The target is adenylate cyclase, class 2.

Target sequence: MYEVELKVETDHEPVRERLDELGATFLGTVEQADTYYDAPHREFAETDEALRVRRESVDGESSAVMTYKGPKVDAESKTREEIETGVGDGDDAAAIFESVGFEAAATVRKERDRYRLDGYTVTLDSVAGAGSFVEVETEAEEIDAAREGAADLMRDLGLDPDEQIRTSYLGLLLDDADADARE

Starting minibinder sequence: SKREEIEKYIEKLSRYFSPRVIEKLRKAADFLPPSVLDKYISIGEAINGSDEGDVIALQYLKKLRRLVQ

Co-folded model of the target and the binder:
Amino acid sequence: MYEVELKVETDHEPVRERLDELGATFLGTVEQADTYYDAPHREFAETDEALRVRRESVDGESSAVMTYKGPKVDAESKTREEIETGVGDGDDAAAIFESVGFEAAATVRKERDRYRLDGYTVTLDSVAGAGSFVEVETEAEEIDAAREGAADLMRDLGLDPDEQIRTSYLGLLLDDADADARE
Amino acid sequence: SKREEIEKYIEKLSRYFSPRVIEKLRKAADFLPPSVLDKYISIGEAINGSDEGDVIALQYLKKLRRLVQ
């Protein structure tokens, strides 16, 4: 199972208006705290893998999941294999990992508005210092068809899939800093 | 060797950064003071709402920083 994702930088309000016009279902504002782990016997950064405990809060309702993400597998999107399962207690999951030698490498926090439309999740992200972003994503076994559907949905939202971002947010910020310095 | 580790980390960072940033990192590893790497790390640590790629890239910047001086 793959998470197929396209992401563009854009202002949220025109996209929010289009989502409303298209009849998208608002899923709520999600607060996420993601802790990423290093393994004791391989370096995930070298293998392009991730292991994460995600703690979520949606309208005061808390939940937690464990996620494995495999290496990027698509040159035309940010697609990775994803294995995800819910856990009853995210702190206990973290303690289990730590007890067997995994170490927390970073915790990142997000606040996101999520919508459901045509079998896709549309997420409106604000990234401090980097800007406003929209992601169109779904889980699929067939990457090409899911990517094409995500691109079509982006066009329906008034966005250009050819402007998608494949670099990291950090990469975007470093490019901006260097462009300013060349002045 | 130390040089081989530096090139390995820079090659990994190319997955997340543009060629222009990568070229600047190569120059910083060879000739510029570590303050350039410290600036980049500071920017990476300030990102709220980052994803797995940002976590990985920041880790490699820190590894590179420890190798340079």

All structures and binding effects described here are predicted by computation, and none has been measured.

Round 1 makes F17Y and K39R in the starting binder, and the pair ranks lower. Binder F17, in the loop after helix 1, rests on target L170, G171 and L174, while K39 in helix 3 only grazes target A177. A hydroxyl may be unwelcome on the nonpolar patch under position 17, but the variant cannot be placed reliably, and neither substitution can be blamed alone. The starting design remains the incumbent.

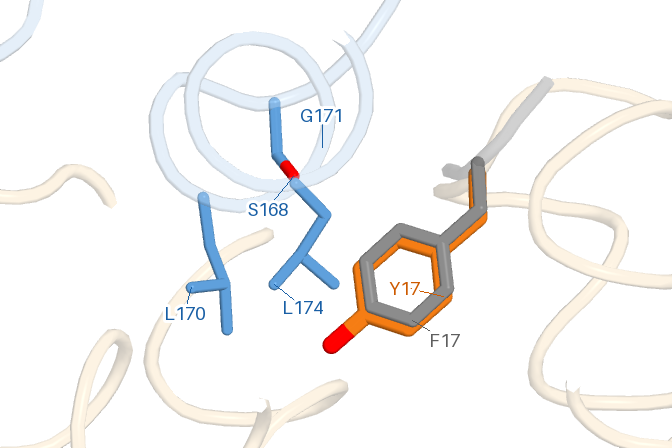
Binder F17Y beside target S168, L170, G171 and L174, with the old side chain gray, the new one orange and target residues blue. The close-ups each come from a single predicted structure, whose polar contacts are dashed; the discussion ignores those that don't recur across predictions.

Round 2 introduces two tryptophans, I43W and G49W, and is predicted to destabilize the complex. Binder I43 in helix 3 lies against target L170, L173 and L174, whereas loop residue G49 has no consistent partner. An indole could be too bulky for that leucine cluster, or the loop could need glycine's flexibility. With no dependable model of the variant, both remain guesses.

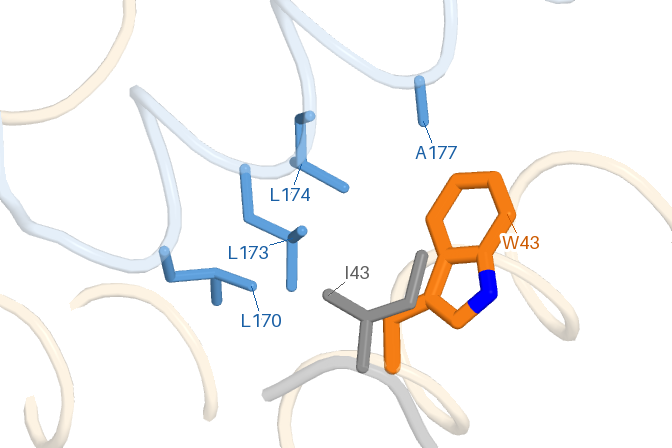
Binder I43W with target L170, L173, L174 and A177.

In round 3, K12I with F17L is predicted to stabilize the complex, and both pass into a new incumbent. Binder K12 in helix 1 hydrogen-bonds to the backbone of target E46; isoleucine gives up that bond and packs against A45 and E46. Binder L17 keeps target L170 and L174 but leaves G171. Meanwhile, binder R15 takes over from Y60 in bonding to the target backbone at A45 and E46. Better nonpolar fit is a plausible reason, though the credit cannot be divided.

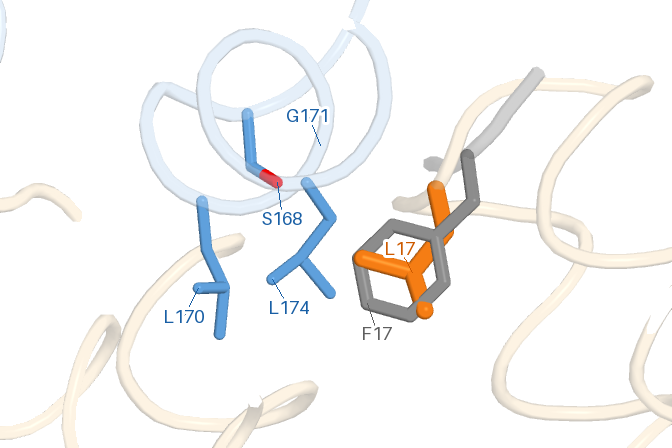
Binder F17L near target S168, L170, G171 and L174.

Round 4 tries I47F alone, which ranks higher and is carried forward. In the loop after helix 3, the isoleucine contacts target Y169, L170 and L173. Phenylalanine keeps these and extends to V127, G129 and A130, suggesting that the ring covers hydrophobic surface the smaller side chain leaves open. Among the shifts elsewhere, binder K39 gains a salt bridge to target D178.

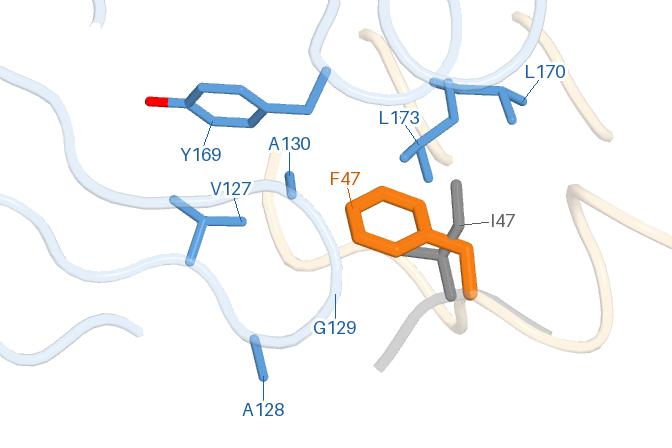
Binder I47F among target V127, G129, A130, Y169, L170 and L173, with the old binder laid onto the new pose.

Round 5 pairs R15Q with D51T and is predicted to be very harmful. Binder R15 in helix 1 hydrogen-bonds with target A45, E46 and K72 and leans on D48, whereas glutamine only skims the area. In the binder loop, T51 retains the packing on target Y169 but loses aspartate's salt bridge to K110. Each substitution removes a charge that complements its surroundings, so either could account for the drop.

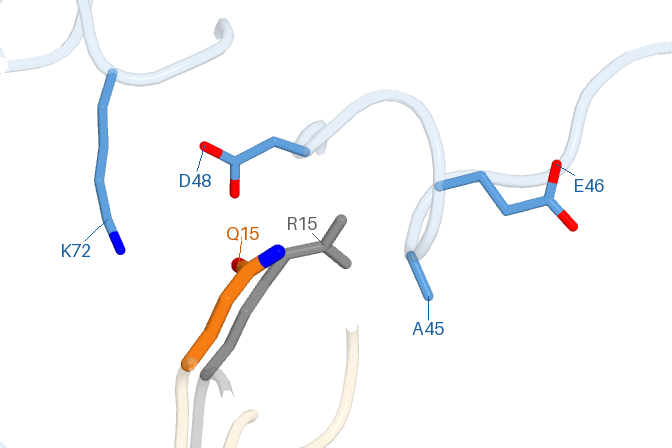
Binder R15Q facing target A45, E46, D48 and K72.

K24E and F47S, in round 6, rank far lower than the incumbent. Binder K24 in helix 2 forms a salt bridge with target D178, which the like-charged glutamate scarcely approaches. Serine at binder position 47 abandons the ring's broad footprint, leaving a faint contact with target L173. Both the charge reversal and the uncovered hydrophobic patch probably carry a cost.

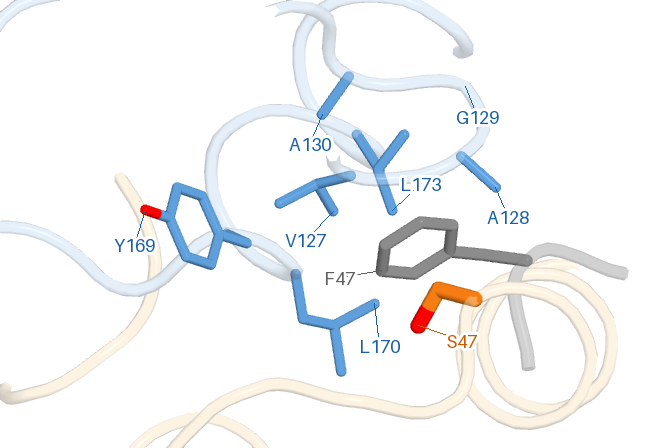
Binder F47S with target V127, G129, A130, Y169, L170 and L173.

Round 7 combines Y16T and K24H, which are predicted to be harmful. At the end of binder helix 1, threonine preserves the main-chain hydrogen bonds to target S168 and adds side-chain bonds to it. Binder H24 hydrogen-bonds to target D178, but the salt bridges to that residue from both K24 and K39 disappear. The added bonds apparently do not repay the loss of charge pairing, the tyrosine ring, or both.

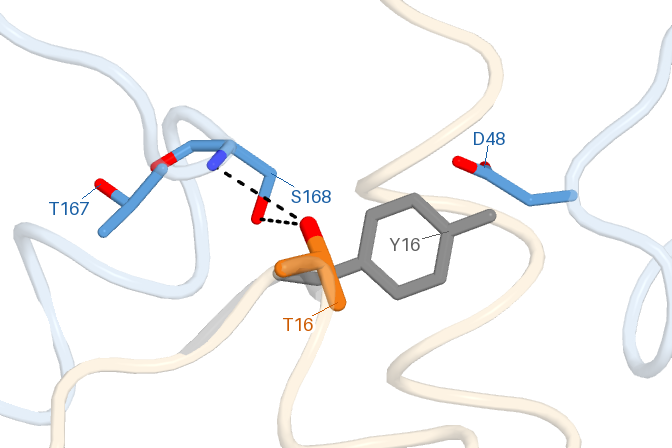
Binder Y16T next to target D48, T167 and S168.

Round 8 makes K39R, G49L, S50Q and E52D together; the set is predicted to be helpful and becomes the incumbent. Binder R39 keeps the salt bridge to target D178 and adds packing and a hydrogen bond at A177. Where binder S50 makes only glancing contacts, Q50 lies on target V127 and Y169 and bonds through its backbone to K110. Binder L49 merely brushes target V108 and R109, and D52 packs against target Y36 as the glutamate does. The gains at 39 and 50 may outweigh binder D51's lost salt bridge to target K110, but no substitution is isolated.

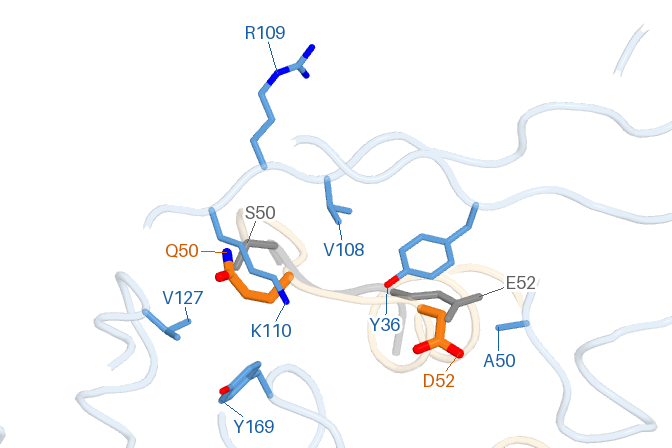
Binder S50Q and E52D with target Y36, A50, V108, R109, K110, V127 and Y169.

In round 9, Y60L and K63M in helix 4 are predicted to be harmless but no improvement, so the incumbent stays. Leucine rests on target A45 as tyrosine does, and methionine reaches target E43 and E46, where the lysine has no lasting contact. Binder Y9 picks up target E46 and I12 moves from target A45 to D48, while R15 loses its bonds to the target backbone at A45 and E46. It looks like an even trade.

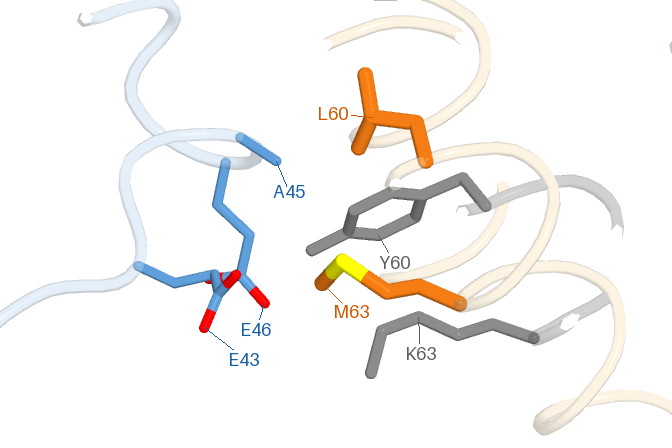
Binder Y60L and K63M opposite target E43, A45 and E46.

Round 10 takes K63M by itself, and it is predicted to destabilize the complex severely. Neither lysine nor methionine holds a persistent contact with the target here, so the contacts do not explain the result. Comparison with round 9 suggests that the effect of methionine depends on what occupies binder position 60.

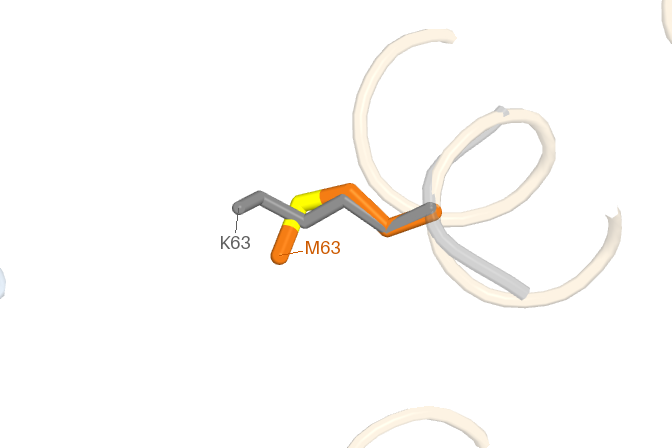
Binder K63M, with no target residue close enough to be drawn.

R20H, in round 11, ranks about level with the incumbent and is not kept. Binder R20 in helix 2 forms a salt bridge with target D175 and hydrogen-bonds to its backbone. Histidine instead packs against target D178 and hydrogen-bonds to it, so one acidic partner seems able to stand in for the other.

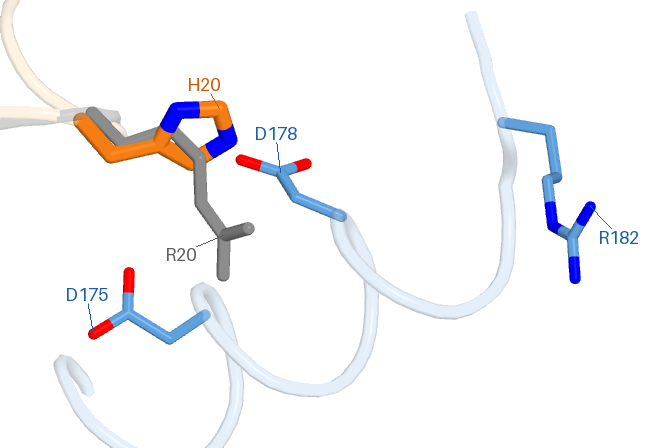
Binder R20H near target D175, D178 and R182.

Round 12 brings Y40K and I56Y, and the design ranks far lower. Binder Y40 in helix 3 lies across target L174 and D178 and hydrogen-bonds to the latter, while I56 in helix 4 sits on target A45. Neither replacement maintains a contact, and the binder adopts a different pose. One or both of the original side chains probably help set its orientation.

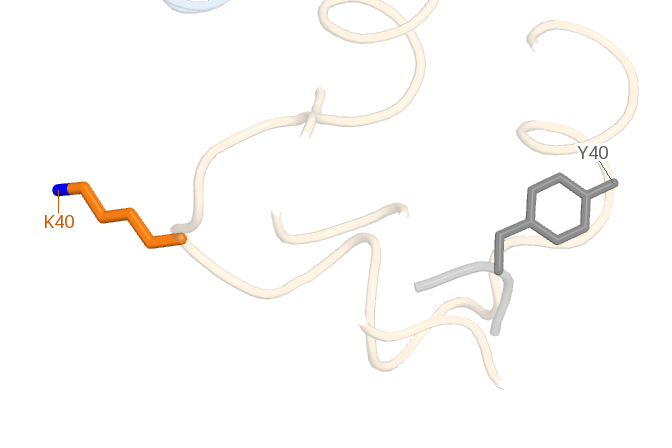
Binder Y40K, with the old binder laid onto the new pose and no target residue near enough to be drawn.

For round 13, L17F with L61Y is predicted to be strongly harmful. In the incumbent, binder L17 contacts target L174, and L61 in helix 4 lies at the fringe of target L170 and L174. Two larger aromatics might crowd this region or disturb the binder's own packing, but the variant has no trustworthy placement against which to check that.

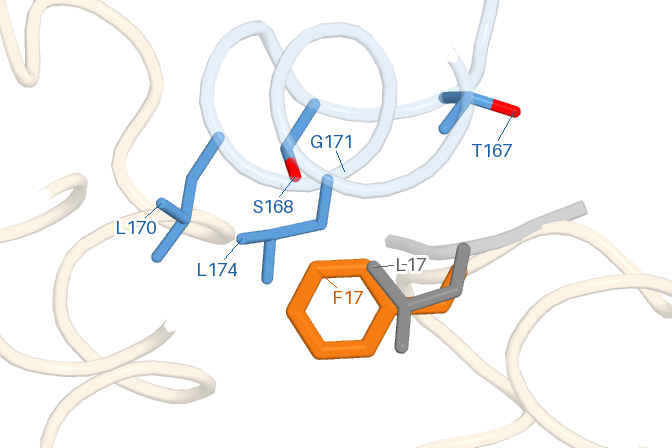
Binder L17F beside target T167, S168, L170, G171 and L174.

Round 14 couples L32G with Y60L and is predicted to stabilize the complex, so both enter the incumbent. Binder loop position 32 has no regular target contact before or after. L60 packs against target A45 and E46, where tyrosine meets only A45. The rearrangement of round 9 recurs: binder Y9 gains target E46, I12 shifts to target D48, and R15 releases the target backbone at A45 and E46. That points to Y60L as the cause of the shift, although L32G may share in the improvement.

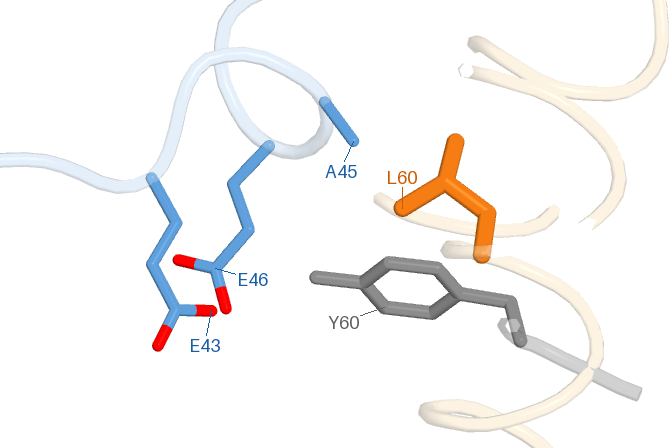
Binder Y60L with target E43, A45 and E46.

S18N, the only substitution in round 15, ranks lower. Binder S18, in the loop before helix 2, touches target D175 and hydrogen-bonds to it; asparagine keeps the touch without the bond. Binder R20 also loses its bond to the D175 backbone, and binder D54 its bond to target S168. Despite some gains elsewhere, serine's short hydroxyl appears to suit this spacing better than an amide.

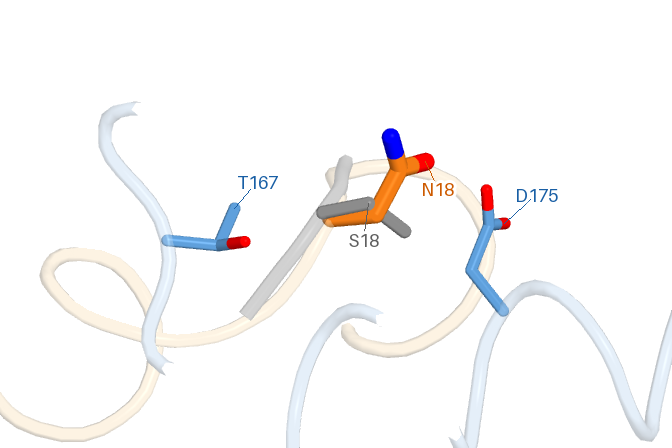
Binder S18N near target T167 and D175.

Round 16 makes R20K, which is predicted to be neutral, and the incumbent is retained. Lysine loses arginine's salt bridge and hydrogen bond with target D175 and sits near the like charge of target R182. Those contacts would suggest a penalty, so its absence, taken with R20H, implies that binder position 20 is fairly permissive.

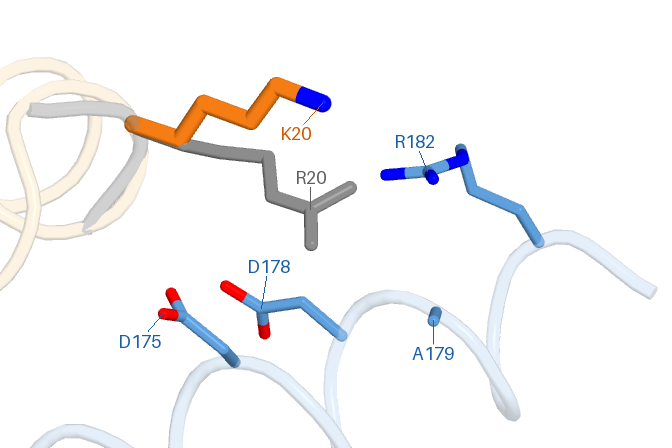
Binder R20K with target D175, D178, A179 and R182.

In round 17, Y16L, K24N, G44Y and L61F together are predicted to destabilize the complex greatly. Binder Y16 now hydrogen-bonds to target D48 and R80, packs against D48, K72 and S168, and makes main-chain bonds with S168. Leucine keeps only K72. Binder N24 replaces the salt bridge to target D178 with a hydrogen bond, and R20 lets go of target D175. Binder Y44 and F61 both gain packing on target L174, with Y44 also reaching L170 and the G171 backbone, but this added coverage seems a poor exchange for the polar network.

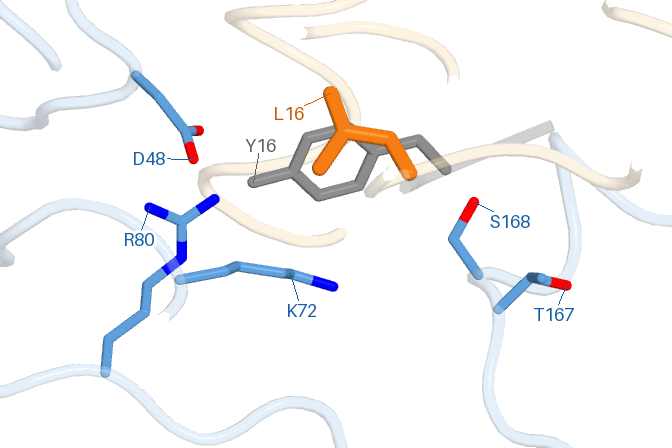
Binder Y16L among target D48, K72, R80, T167 and S168.

Round 18 joins Y16L to A57D and ranks far lower. Leucine again removes the tyrosine's hydrogen-bonding side chain, while aspartate puts a charge in helix 4 where binder A57 just reaches target L170. Burying a carboxylate beside a leucine is likely to be costly, but the variant yields no reliable complex, and the two effects cannot be separated.

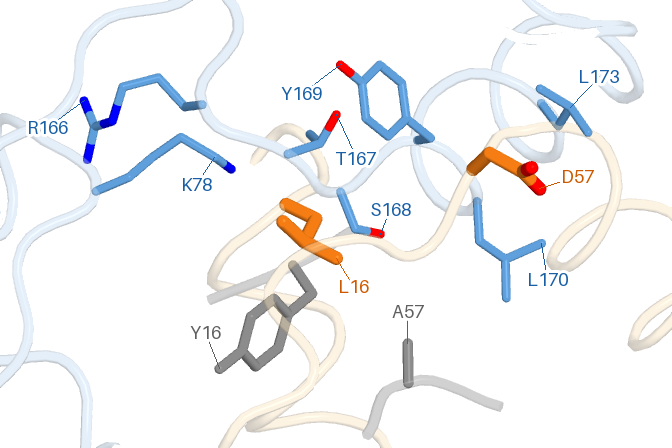
Binder Y16L and A57D near target K78, R166, S168, Y169 and L170, with the variant laid onto the earlier design's pose.

The best design is therefore the incumbent from round 14, carrying K12I, F17L, L32G, K39R, I47F, G49L, S50Q, E52D and Y60L. It ranks far higher than the start, and its interface is predicted with confidence.

Final binder sequence: SKREEIEKYIEILSRYLSPRVIEKLRKAADFGPPSVLDRYISIGEAFNLQDDGDVIALQLLKKLRRLVQ

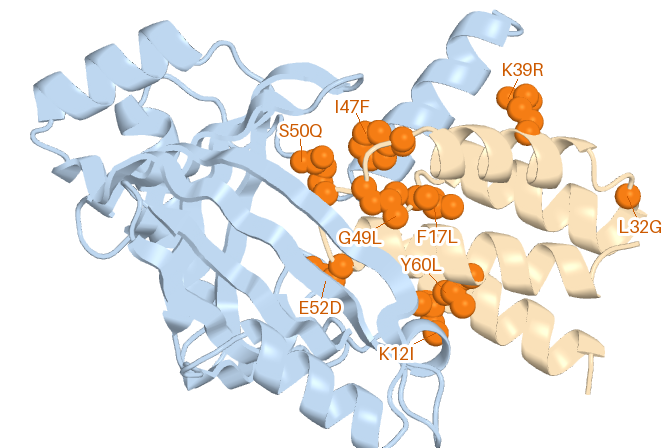
The whole final complex, with the target pale blue, the binder pale orange and the side chains that differ from the start as orange spheres.

The predictions favor a binder that covers the target's hydrophobic surface at V127, Y169, L170, L173 and L174 with well-fitted side chains. Phenylalanine at binder position 47 has the cleanest evidence, since it helps on its own. Around it, the preferred design has leucine at 17, tyrosine at 40, isoleucine at 43 and glutamine at 50, with aliphatic residues at 12, 56 and 60 against target A45, E46 and D48. All of these are tested only in combination.

The predictions also favor a polar rim matched to the target's acidic residues: arginine at binder position 15 for target D48, tyrosine at 16 for target D48, R80 and S168, serine at 18 for target D175, and positive charges at 24 and 39 for target D178. Binder K63, which pairs with target E43 and E46 in the final model, is best left as lysine, whereas position 20 tolerates histidine or lysine. That model also has binder D52 pairing with target K69 and R80, and the never-varied D54 hydrogen-bonding along target S168 to L170.

The changes to avoid, on these predictions, are lengthening binder S18 to asparagine and, with less certainty about individual blame, shrinking F47, replacing Y16 or Y40, removing the charges at 15, 24 or 51, putting an acid at 57, and introducing bulky aromatics at 17, 43, 44, 49, 56 or 61.